# Reshaping a nanobody against a Planctomycetota acylphosphatase

The target is an acylphosphatase from Planctomycetota, a small enzyme of a family that hydrolyses acyl phosphates. The binder is a 114-residue nanobody.

Target sequence: MEKTALKVIFSGRVQGVGFRYNVLSLAGGYRISGYVRNLRDGTVELFAQGDESETEAFINAVCRRMDRYIQDQYRTIVPVEPAIKDFRIKY

Starting nanobody: QVQLVESGGGLVQAGGSLRLSCAASGSISSFLFMGWYRQAPGKQRELVAAIINEGDIYYADSVKGRFTLSRDNAKNTVYLQMNSLKPEDTAVYYCNVALGGEYWGQGTQVTVSS

Computed backbone of the complex, before any changes:
């Protein structure tokens, strides 16, 4: 299976509500690597990579869990980062 | 495979305290995430408190200053100390662990009477 990498920018009431920690909780259930971080402009950046179906399922699960906080999201296909082998909060 | 054993729930008067524990099979020192969610009837499950491998701890605003999360790596156990309990804290509390998989406890009922 080909590896896919996605970057998602979430906007809305997404900082200060446990967004990054909920993402970590979910990440344990998927075969993906990457990171989640708060950005200076008040958004949350999620970078996730793995098998295409796995990566899409993970991002969709994030959207479902955090639905009440997300106003908008922008997904971009990006290059895979082979050096990233785990999933973590990035600061 | 990880199994979680939760304990410490029960009925308590408002203003009282309870200590929840969640014991995991396997080492928790290598976990991605350990935390507690809660769900009251008719409400969405919410994250209450969590610790990540790097040591950072999150608390929901509704529990800051009243709840304390801690861990004992020798016993593979995470604790939620709940002080100054309010009726609004009444819920089923679930331990959640991300460690090469996502694992949930069975849930433990916490009931706070006014």
């Amino acid at each position: 299976m080909e590896k896919t990498a996605l970057k998602v920018i979430f906007s809305g009431r997404v900082q200060g509500v446990g967004f990054r920690y909920n993402v970590l909780s979910l990440a344990g259930g998927y075969r993906i690597s990457g990171y989640v971080r708060n950005l200076r402009d008040g958004t949350v950046e999620l970078f996730a990579q793995g098998d295409e179906s796995e990566t899409e399922a993970f991002i969709n699960a994030v959207c479902r869990r955090m639905d009440r906080y997300i106003q908008d999201q922008y997904r971009t296909i990006v290059p895979v980062e082979p050096a990233i082998k785990d999933f973590r909060i990035k600061y | 495979q990880v199994q979680l054993v939760e304990s410490g729930g029960g009925l308590v008067q408002a203003g009282g305290s309870l200590r929840l524990s969640c014991a995991a099979s396997g080492s928790i020192s290598s976990f991605l995430f350990m935390g507690w969610y809660r769900q009251a009837p008719g409400k969405q499950r919410e994250l209450v408190a969590a610790i990540i491998n790097e040591g950072d701890i999150y608390y929901a605003d509704s529990v800051k200053g009243r709840f304390t999360l801690s861990r004992d790596n020798a016993k593979n156990t995470v604790y939620l100390q709940m002080n100054s309990l309010k009726p609004e804290d009444t819920a089923v509390y679930y331990c959640n662990v991300a460690l090469g998989g996502e694992y949930w406890g069975q849930g433990t009922q916490v009931t706070v009477s006014s």

The site centres on a helical stretch of the target presenting Y21, N22, L24, S25, A27, G28 and G29. Around it lie loop residues V17, G18 and Y91, strand residues F87 to I89, and R65 and R68 on another helix.

Numbering runs sequentially along each chain, without an antibody scheme. The nanobody initially gathers F33, L47, I52 and Y58 around target Y21, while its framework Y37 hydrogen-bonds to target N22, S25 and R65. All structures and binding effects here are computed, and would take experiments to confirm.

## Step 1: I52V and E102T

With I52V in CDR2 and E102T in CDR3, predicted affinity is higher than for the starting design. Valine, one carbon shorter, still packs against target Y21 and L24 but lets go of I89. Threonine only grazes the helix, giving up glutamate's hydrogen bonds to target S25 and G28 and its salt bridge to R65. Binder Q44 also loses its bond to target R68.

These losses do not explain the gain, and neither swap can take sole credit. The pair becomes the incumbent, the best design so far.

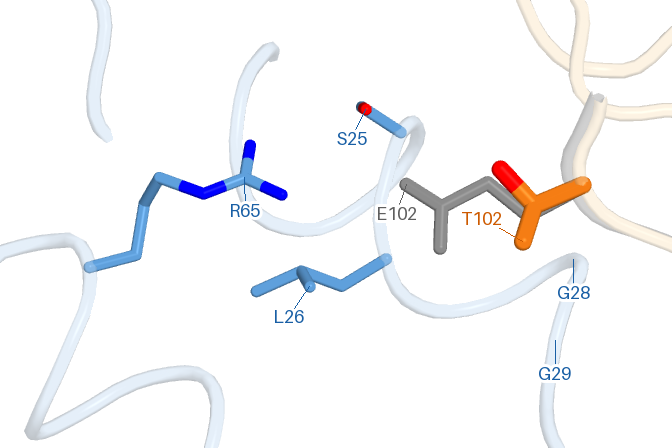
E102T, with the old side chain in gray, the new in orange, and target S25, L26, G28, G29 and R65 in blue. Each close-up shows one of several predicted models, with close polar atoms joined by dashes; the text counts only contacts that most of the models share.

## Step 2: G101E

G101E, in CDR3, is predicted to impair binding. The glycine forms a backbone-to-backbone hydrogen bond with target G28, whereas glutamate merely brushes that residue. A side chain probably hinders this close approach, and new packing between binder D56 and target Y91 does not compensate. The incumbent stays.

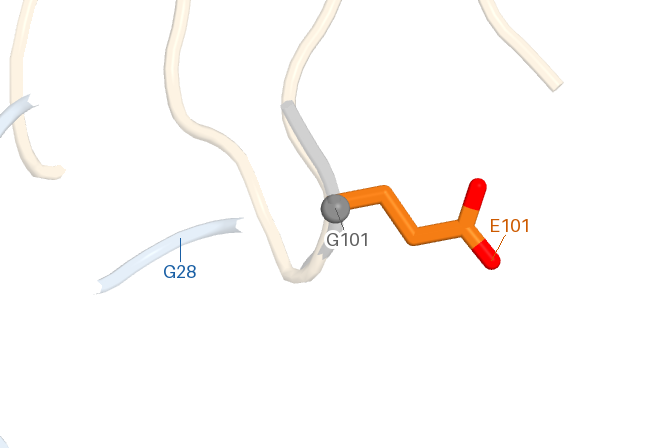
G101E beside target G28.

## Step 3: V52Y and G101R

Combining V52Y with G101R gives a design predicted to bind far more weakly, and it is dropped. It cannot be placed reliably on the target, so its contacts are unknown. Tyrosine may overfill valine's space against target Y21 and L24, though arginine could also contribute.

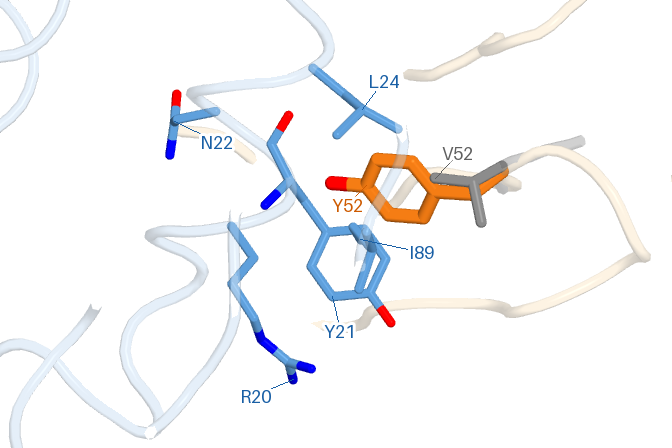
V52Y laid onto the earlier design's pose, near target Y21, L24 and I89.

## Step 4: L32V and A98S

L32V in CDR1 and A98S in CDR3 leave predicted affinity about the same. Residue 32 keeps its faint contact with target L24 and F87 but no longer reaches G28. Serine's hydroxyl bonds to the backbone of target S25, which alanine only skimmed. That bond may just repay the cost of taking the hydroxyl out of water. Neither swap is kept.

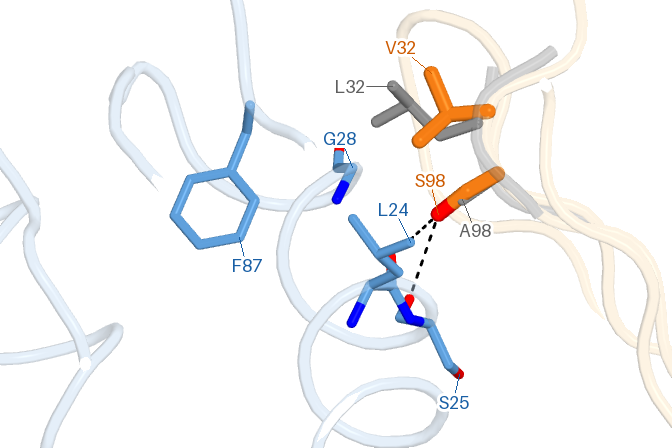
A98S and L32V with target L24, S25, G28 and F87.

## Step 5: V52Y and T102E

Predicted affinity is much lower when V52Y accompanies T102E. No dependable pose emerges to show what replaces valine's packing on target Y21 and L24, or threonine's light touch on the helix. Since the starting design accommodates E102, suspicion falls mainly on the bulky tyrosine. The incumbent holds.

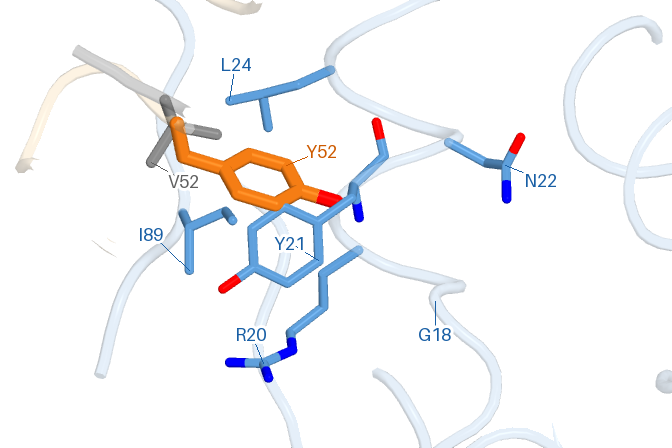
V52Y superimposed on the earlier pose, among target G18, R20, Y21, N22, L24 and I89.

## Step 6: D56S

With D56S alone, in CDR2, the nanobody is predicted to bind more tightly. Aspartate hydrogen-bonds to target Y91; serine bonds to both Y91 and Y21. Nearby, binder V52 now packs against target I89, and binder N53 gains a hydrogen bond to the backbone of target F87. A small, neutral hydroxyl seems to let the loop settle against the two tyrosines. This is the new incumbent.

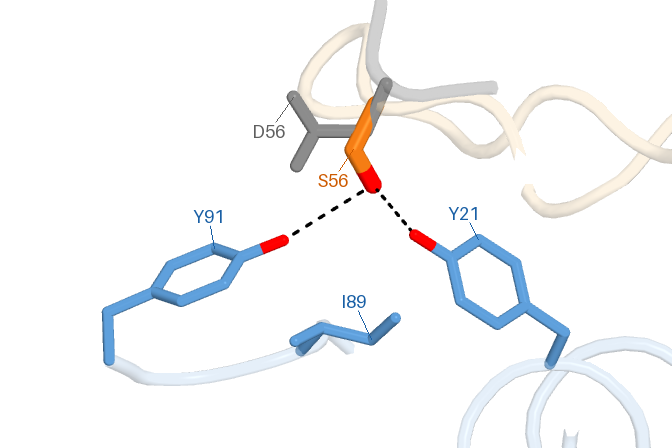
D56S with target Y21, I89 and Y91.

## Step 7: M34L and E54D

M34L in CDR1 and E54D in CDR2 are together predicted to improve binding. Neither residue at 34 makes lasting contact with the target. Aspartate keeps glutamate's hydrogen bond to target Y91 but sheds its packing there, and binder V52 slips away from target I89.

A shorter acid may pay less entropy for the same bond, or leucine may adjust the nanobody's core; the contacts cannot decide. Both swaps join the incumbent.

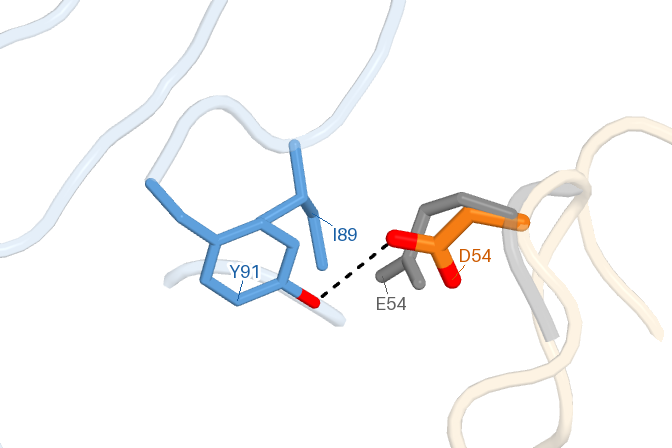
E54D next to target I89 and Y91.

## Step 8: N53W and I57F

The CDR2 pair N53W and I57F is predicted to bind worse. Tryptophan lies against target R88 but forfeits asparagine's bond to the F87 backbone, and binder S56 loses its bond to target Y21. Residue 57 scarcely meets Y21 in either form. Added aromatic surface looks a poor trade for those hydrogen bonds, and the pair is discarded.

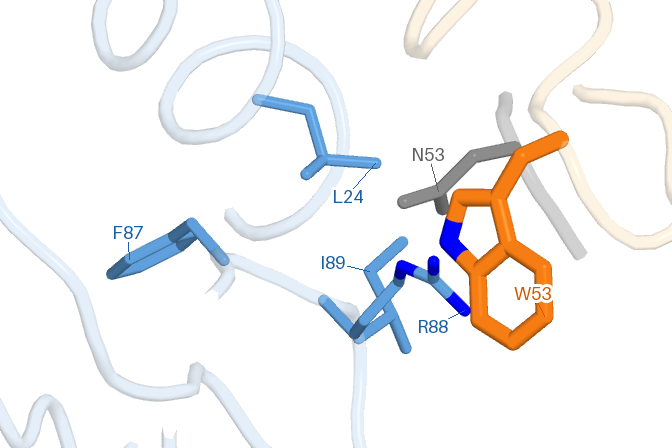
N53W with target L24, F87, R88 and I89.

## Step 9: L32I

L32I makes no appreciable difference to predicted binding. In the incumbent, leucine now rests on target L24 and A27, while isoleucine retains only L24. The A27 contact appears to be worth little. Leucine remains.

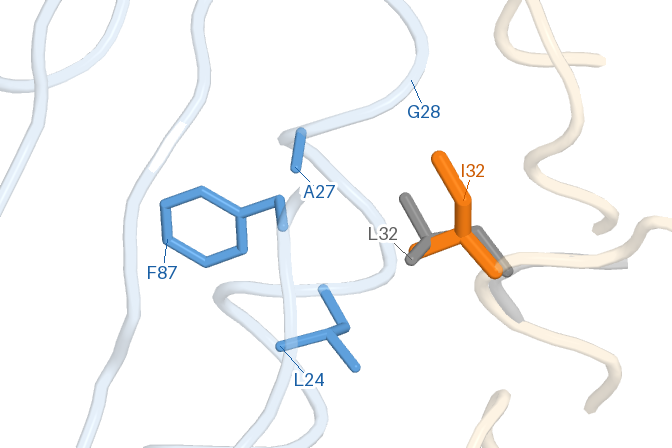
L32I near target L24, A27, G28 and F87.

## Step 10: D54E and G101R

With D54E and G101R, predicted affinity is lower. Residue 54 still bonds to target Y91, and arginine preserves the backbone bond to target G28, so the contacts offer no explanation. Longer, more flexible side chains may cost more to order without adding anything. The incumbent is unchanged.

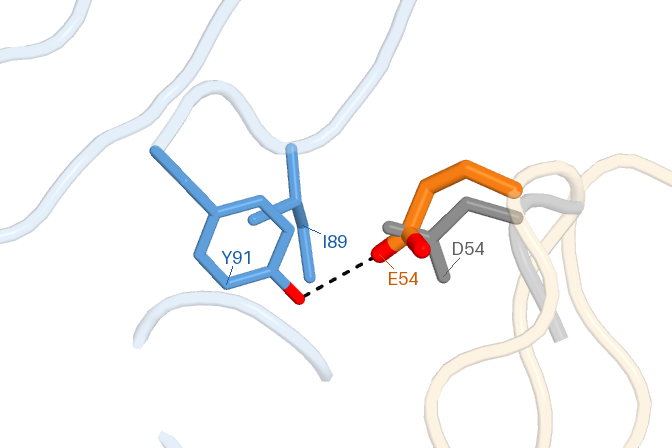
D54E beside target I89 and Y91.

## Step 11: V52Y and T102E

On the present incumbent, V52Y with T102E is predicted to impair binding severely. Valine packs against target Y21 and L24, and threonine by now bonds to the target's S25 backbone and sits against G29. The variant's placement is too uncertain to compare. The intervening swaps apparently do nothing to accommodate this pair, which is again set aside.

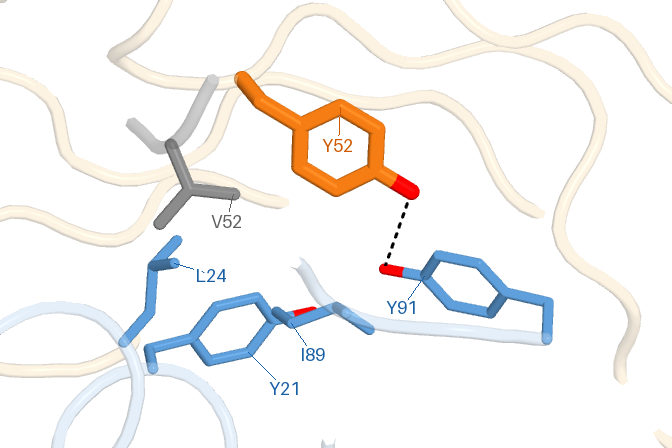
V52Y with target Y21, L24, I89 and Y91.

## Step 12: F33N and Y58D

A nanobody carrying F33N in CDR1 and Y58D in CDR2 is predicted to bind far worse. Phenylalanine covers target Y21, L24 and S25, and tyrosine covers V17, G18 and Y21. Their small polar replacements yield no trustworthy complex, plausibly because two broad packing surfaces vanish at once. Both rings stay.

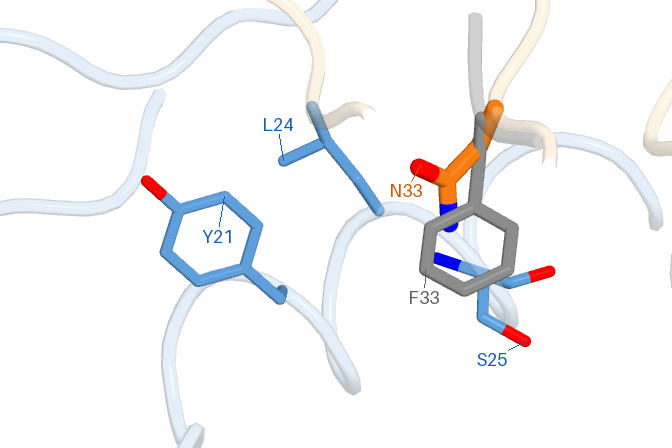
F33N overlaid on the earlier pose, facing target Y21, L24 and S25.

## Step 13: N53E and T102L

N53E together with T102L sends predicted affinity much lower, and the binding geometry is unresolved. In the incumbent, both positions hydrogen-bond to target backbone, N53 at F87 and T102 at S25. Neither new side chain would normally donate a hydrogen bond, which may account for the loss. Neither is adopted.

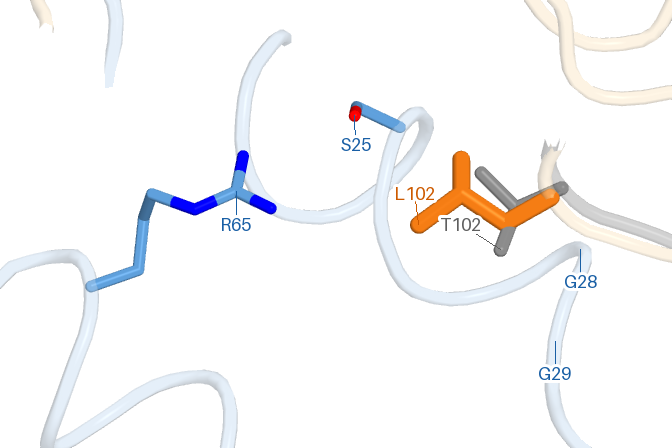
T102L placed on the earlier pose, with target S25, G28, G29 and R65.

## Step 14: D54A

The single swap D54A is predicted to make the nanobody bind more weakly. Alanine loses the hydrogen bond to target Y91 and finds no stable contact of its own. Binder V52 regains target I89, evidently without making up the difference. This isolated change argues that the polar link to Y91 matters, and D54 is retained.

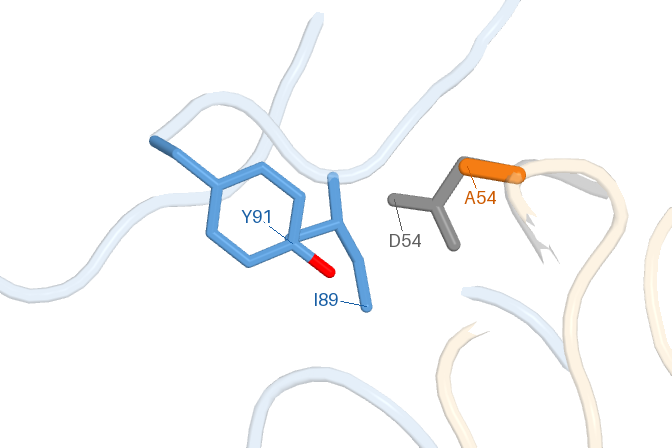
D54A near target I89 and Y91.

## Step 15: L32K and V52Y

Pairing L32K with V52Y is predicted to impair binding greatly, and no convincing arrangement of the complex results. Lysine brings a charge to where leucine meets the nonpolar target L24 and A27, while tyrosine may again crowd valine's place on Y21 and L24. The incumbent stands.

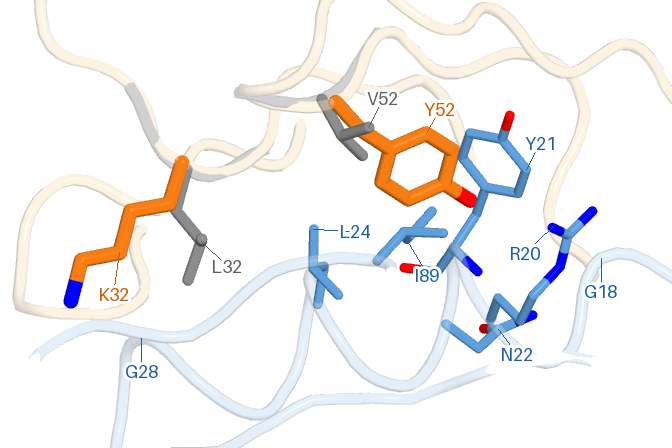
L32K and V52Y mapped onto the earlier pose, around target Y21, L24, G28 and I89.

## Step 16: D54I and G101S

For D54I with G101S, predicted affinity is far lower. Isoleucine packs against target Y91 instead of hydrogen-bonding to it. Binder N53 loses its bond to target F87, and binder S56 trades its bond to target Y21 for packing. Serine at 101 keeps the backbone bond to target G28, so disruption of CDR2's polar network seems the likelier cause, though the swaps are not separated. Both are rejected.

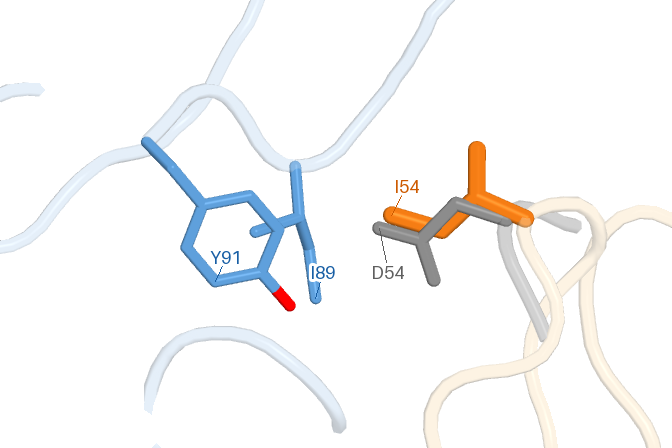
D54I alongside target I89 and Y91.

## Step 17: L32V

On its own, L32V is predicted to bind about as well as the incumbent. Valine holds target L24 and releases A27, while binder N53 picks up packing on target R88. As with isoleucine, a different aliphatic shape seems acceptable here. The swap is not carried forward.

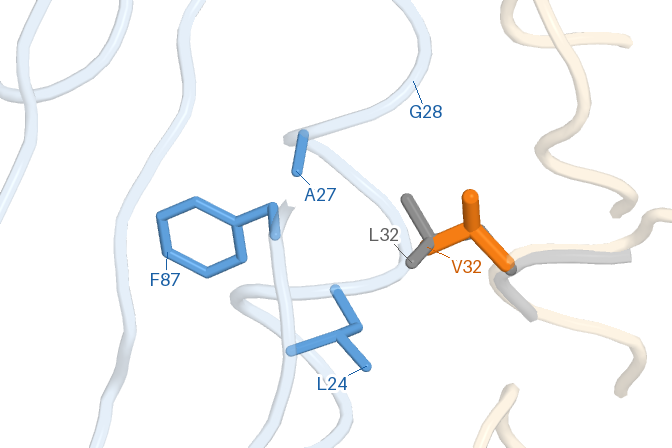
L32V with target L24, A27, G28 and F87.

## Step 18: F33E and A98V

With F33E and A98V, the design is predicted to bind much more weakly, and it has no reliable pose. Glutamate replaces the ring covering target Y21, L24 and S25 with a charge that would be costly to bury. Valine adds bulk where alanine lightly meets the same helix. Either could contribute, and the incumbent is kept.

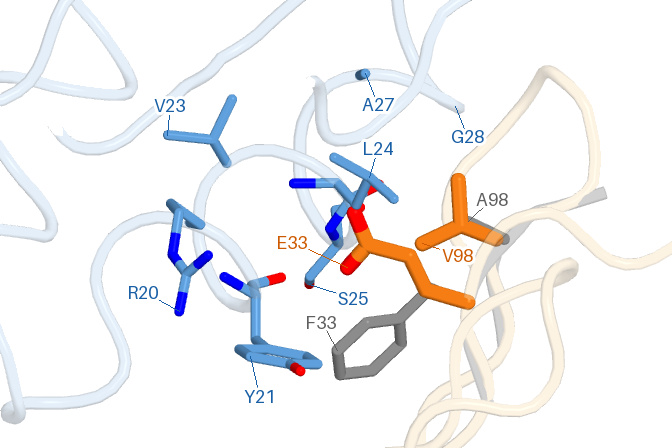
F33E and A98V laid onto the earlier pose, with target residues including Y21, L24, S25 and G28.

## The final design: M34L, I52V, E54D, D56S and E102T

The best design is the incumbent from step 7, which also carries the swaps of steps 1 and 6. It is predicted to bind far better than the start, and its interface is modelled with confidence.

Final nanobody: QVQLVESGGGLVQAGGSLRLSCAASGSISSFLFLGWYRQAPGKQRELVAAIVNDGSIYYADSVKGRFTLSRDNAKNTVYLQMNSLKPEDTAVYYCNVALGGTYWGQGTQVTVSS

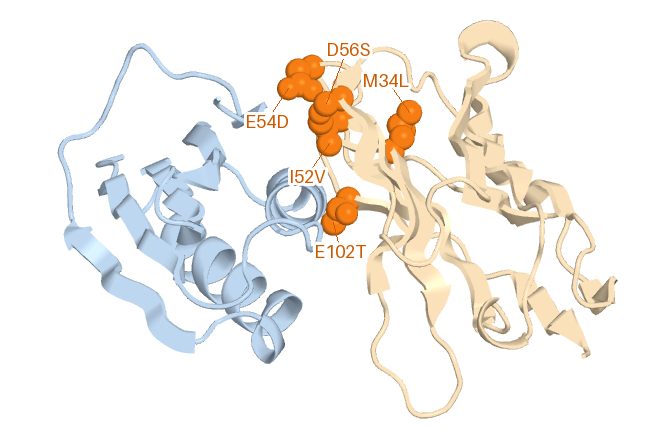
The final complex, with the target in pale blue, the binder in pale orange and side chains that differ from the start as orange spheres.

## What this target wants from a binder

The predictions favor closely fitted hydrophobic cover around target Y21 and L24: aromatic rings at binder 33 and 58, a compact valine at 52, and an aliphatic residue at 32, where leucine, isoleucine and valine serve similarly. Binder Y37, L47 and N96 also engage the helix, but are never varied.

Beside that patch, they favor short polar side chains in CDR2, with N53 bonding to the target's F87 backbone, D54 to Y91 and S56 to Y21. Single swaps support the choices at 54 and 56. In CDR3, they favor glycine at 101 against target G28, and threonine at 102 against S25 and G29.

The predictions argue against tyrosine at 52, polar or charged replacements for the aromatic rings, nonpolar residues at 54, and larger residues at 53 or 101, although much of that evidence comes from paired swaps. Fit appears to matter more than added contacts, since a new hydrogen bond can leave predicted affinity unchanged and a design can lose a salt bridge yet be predicted to bind better.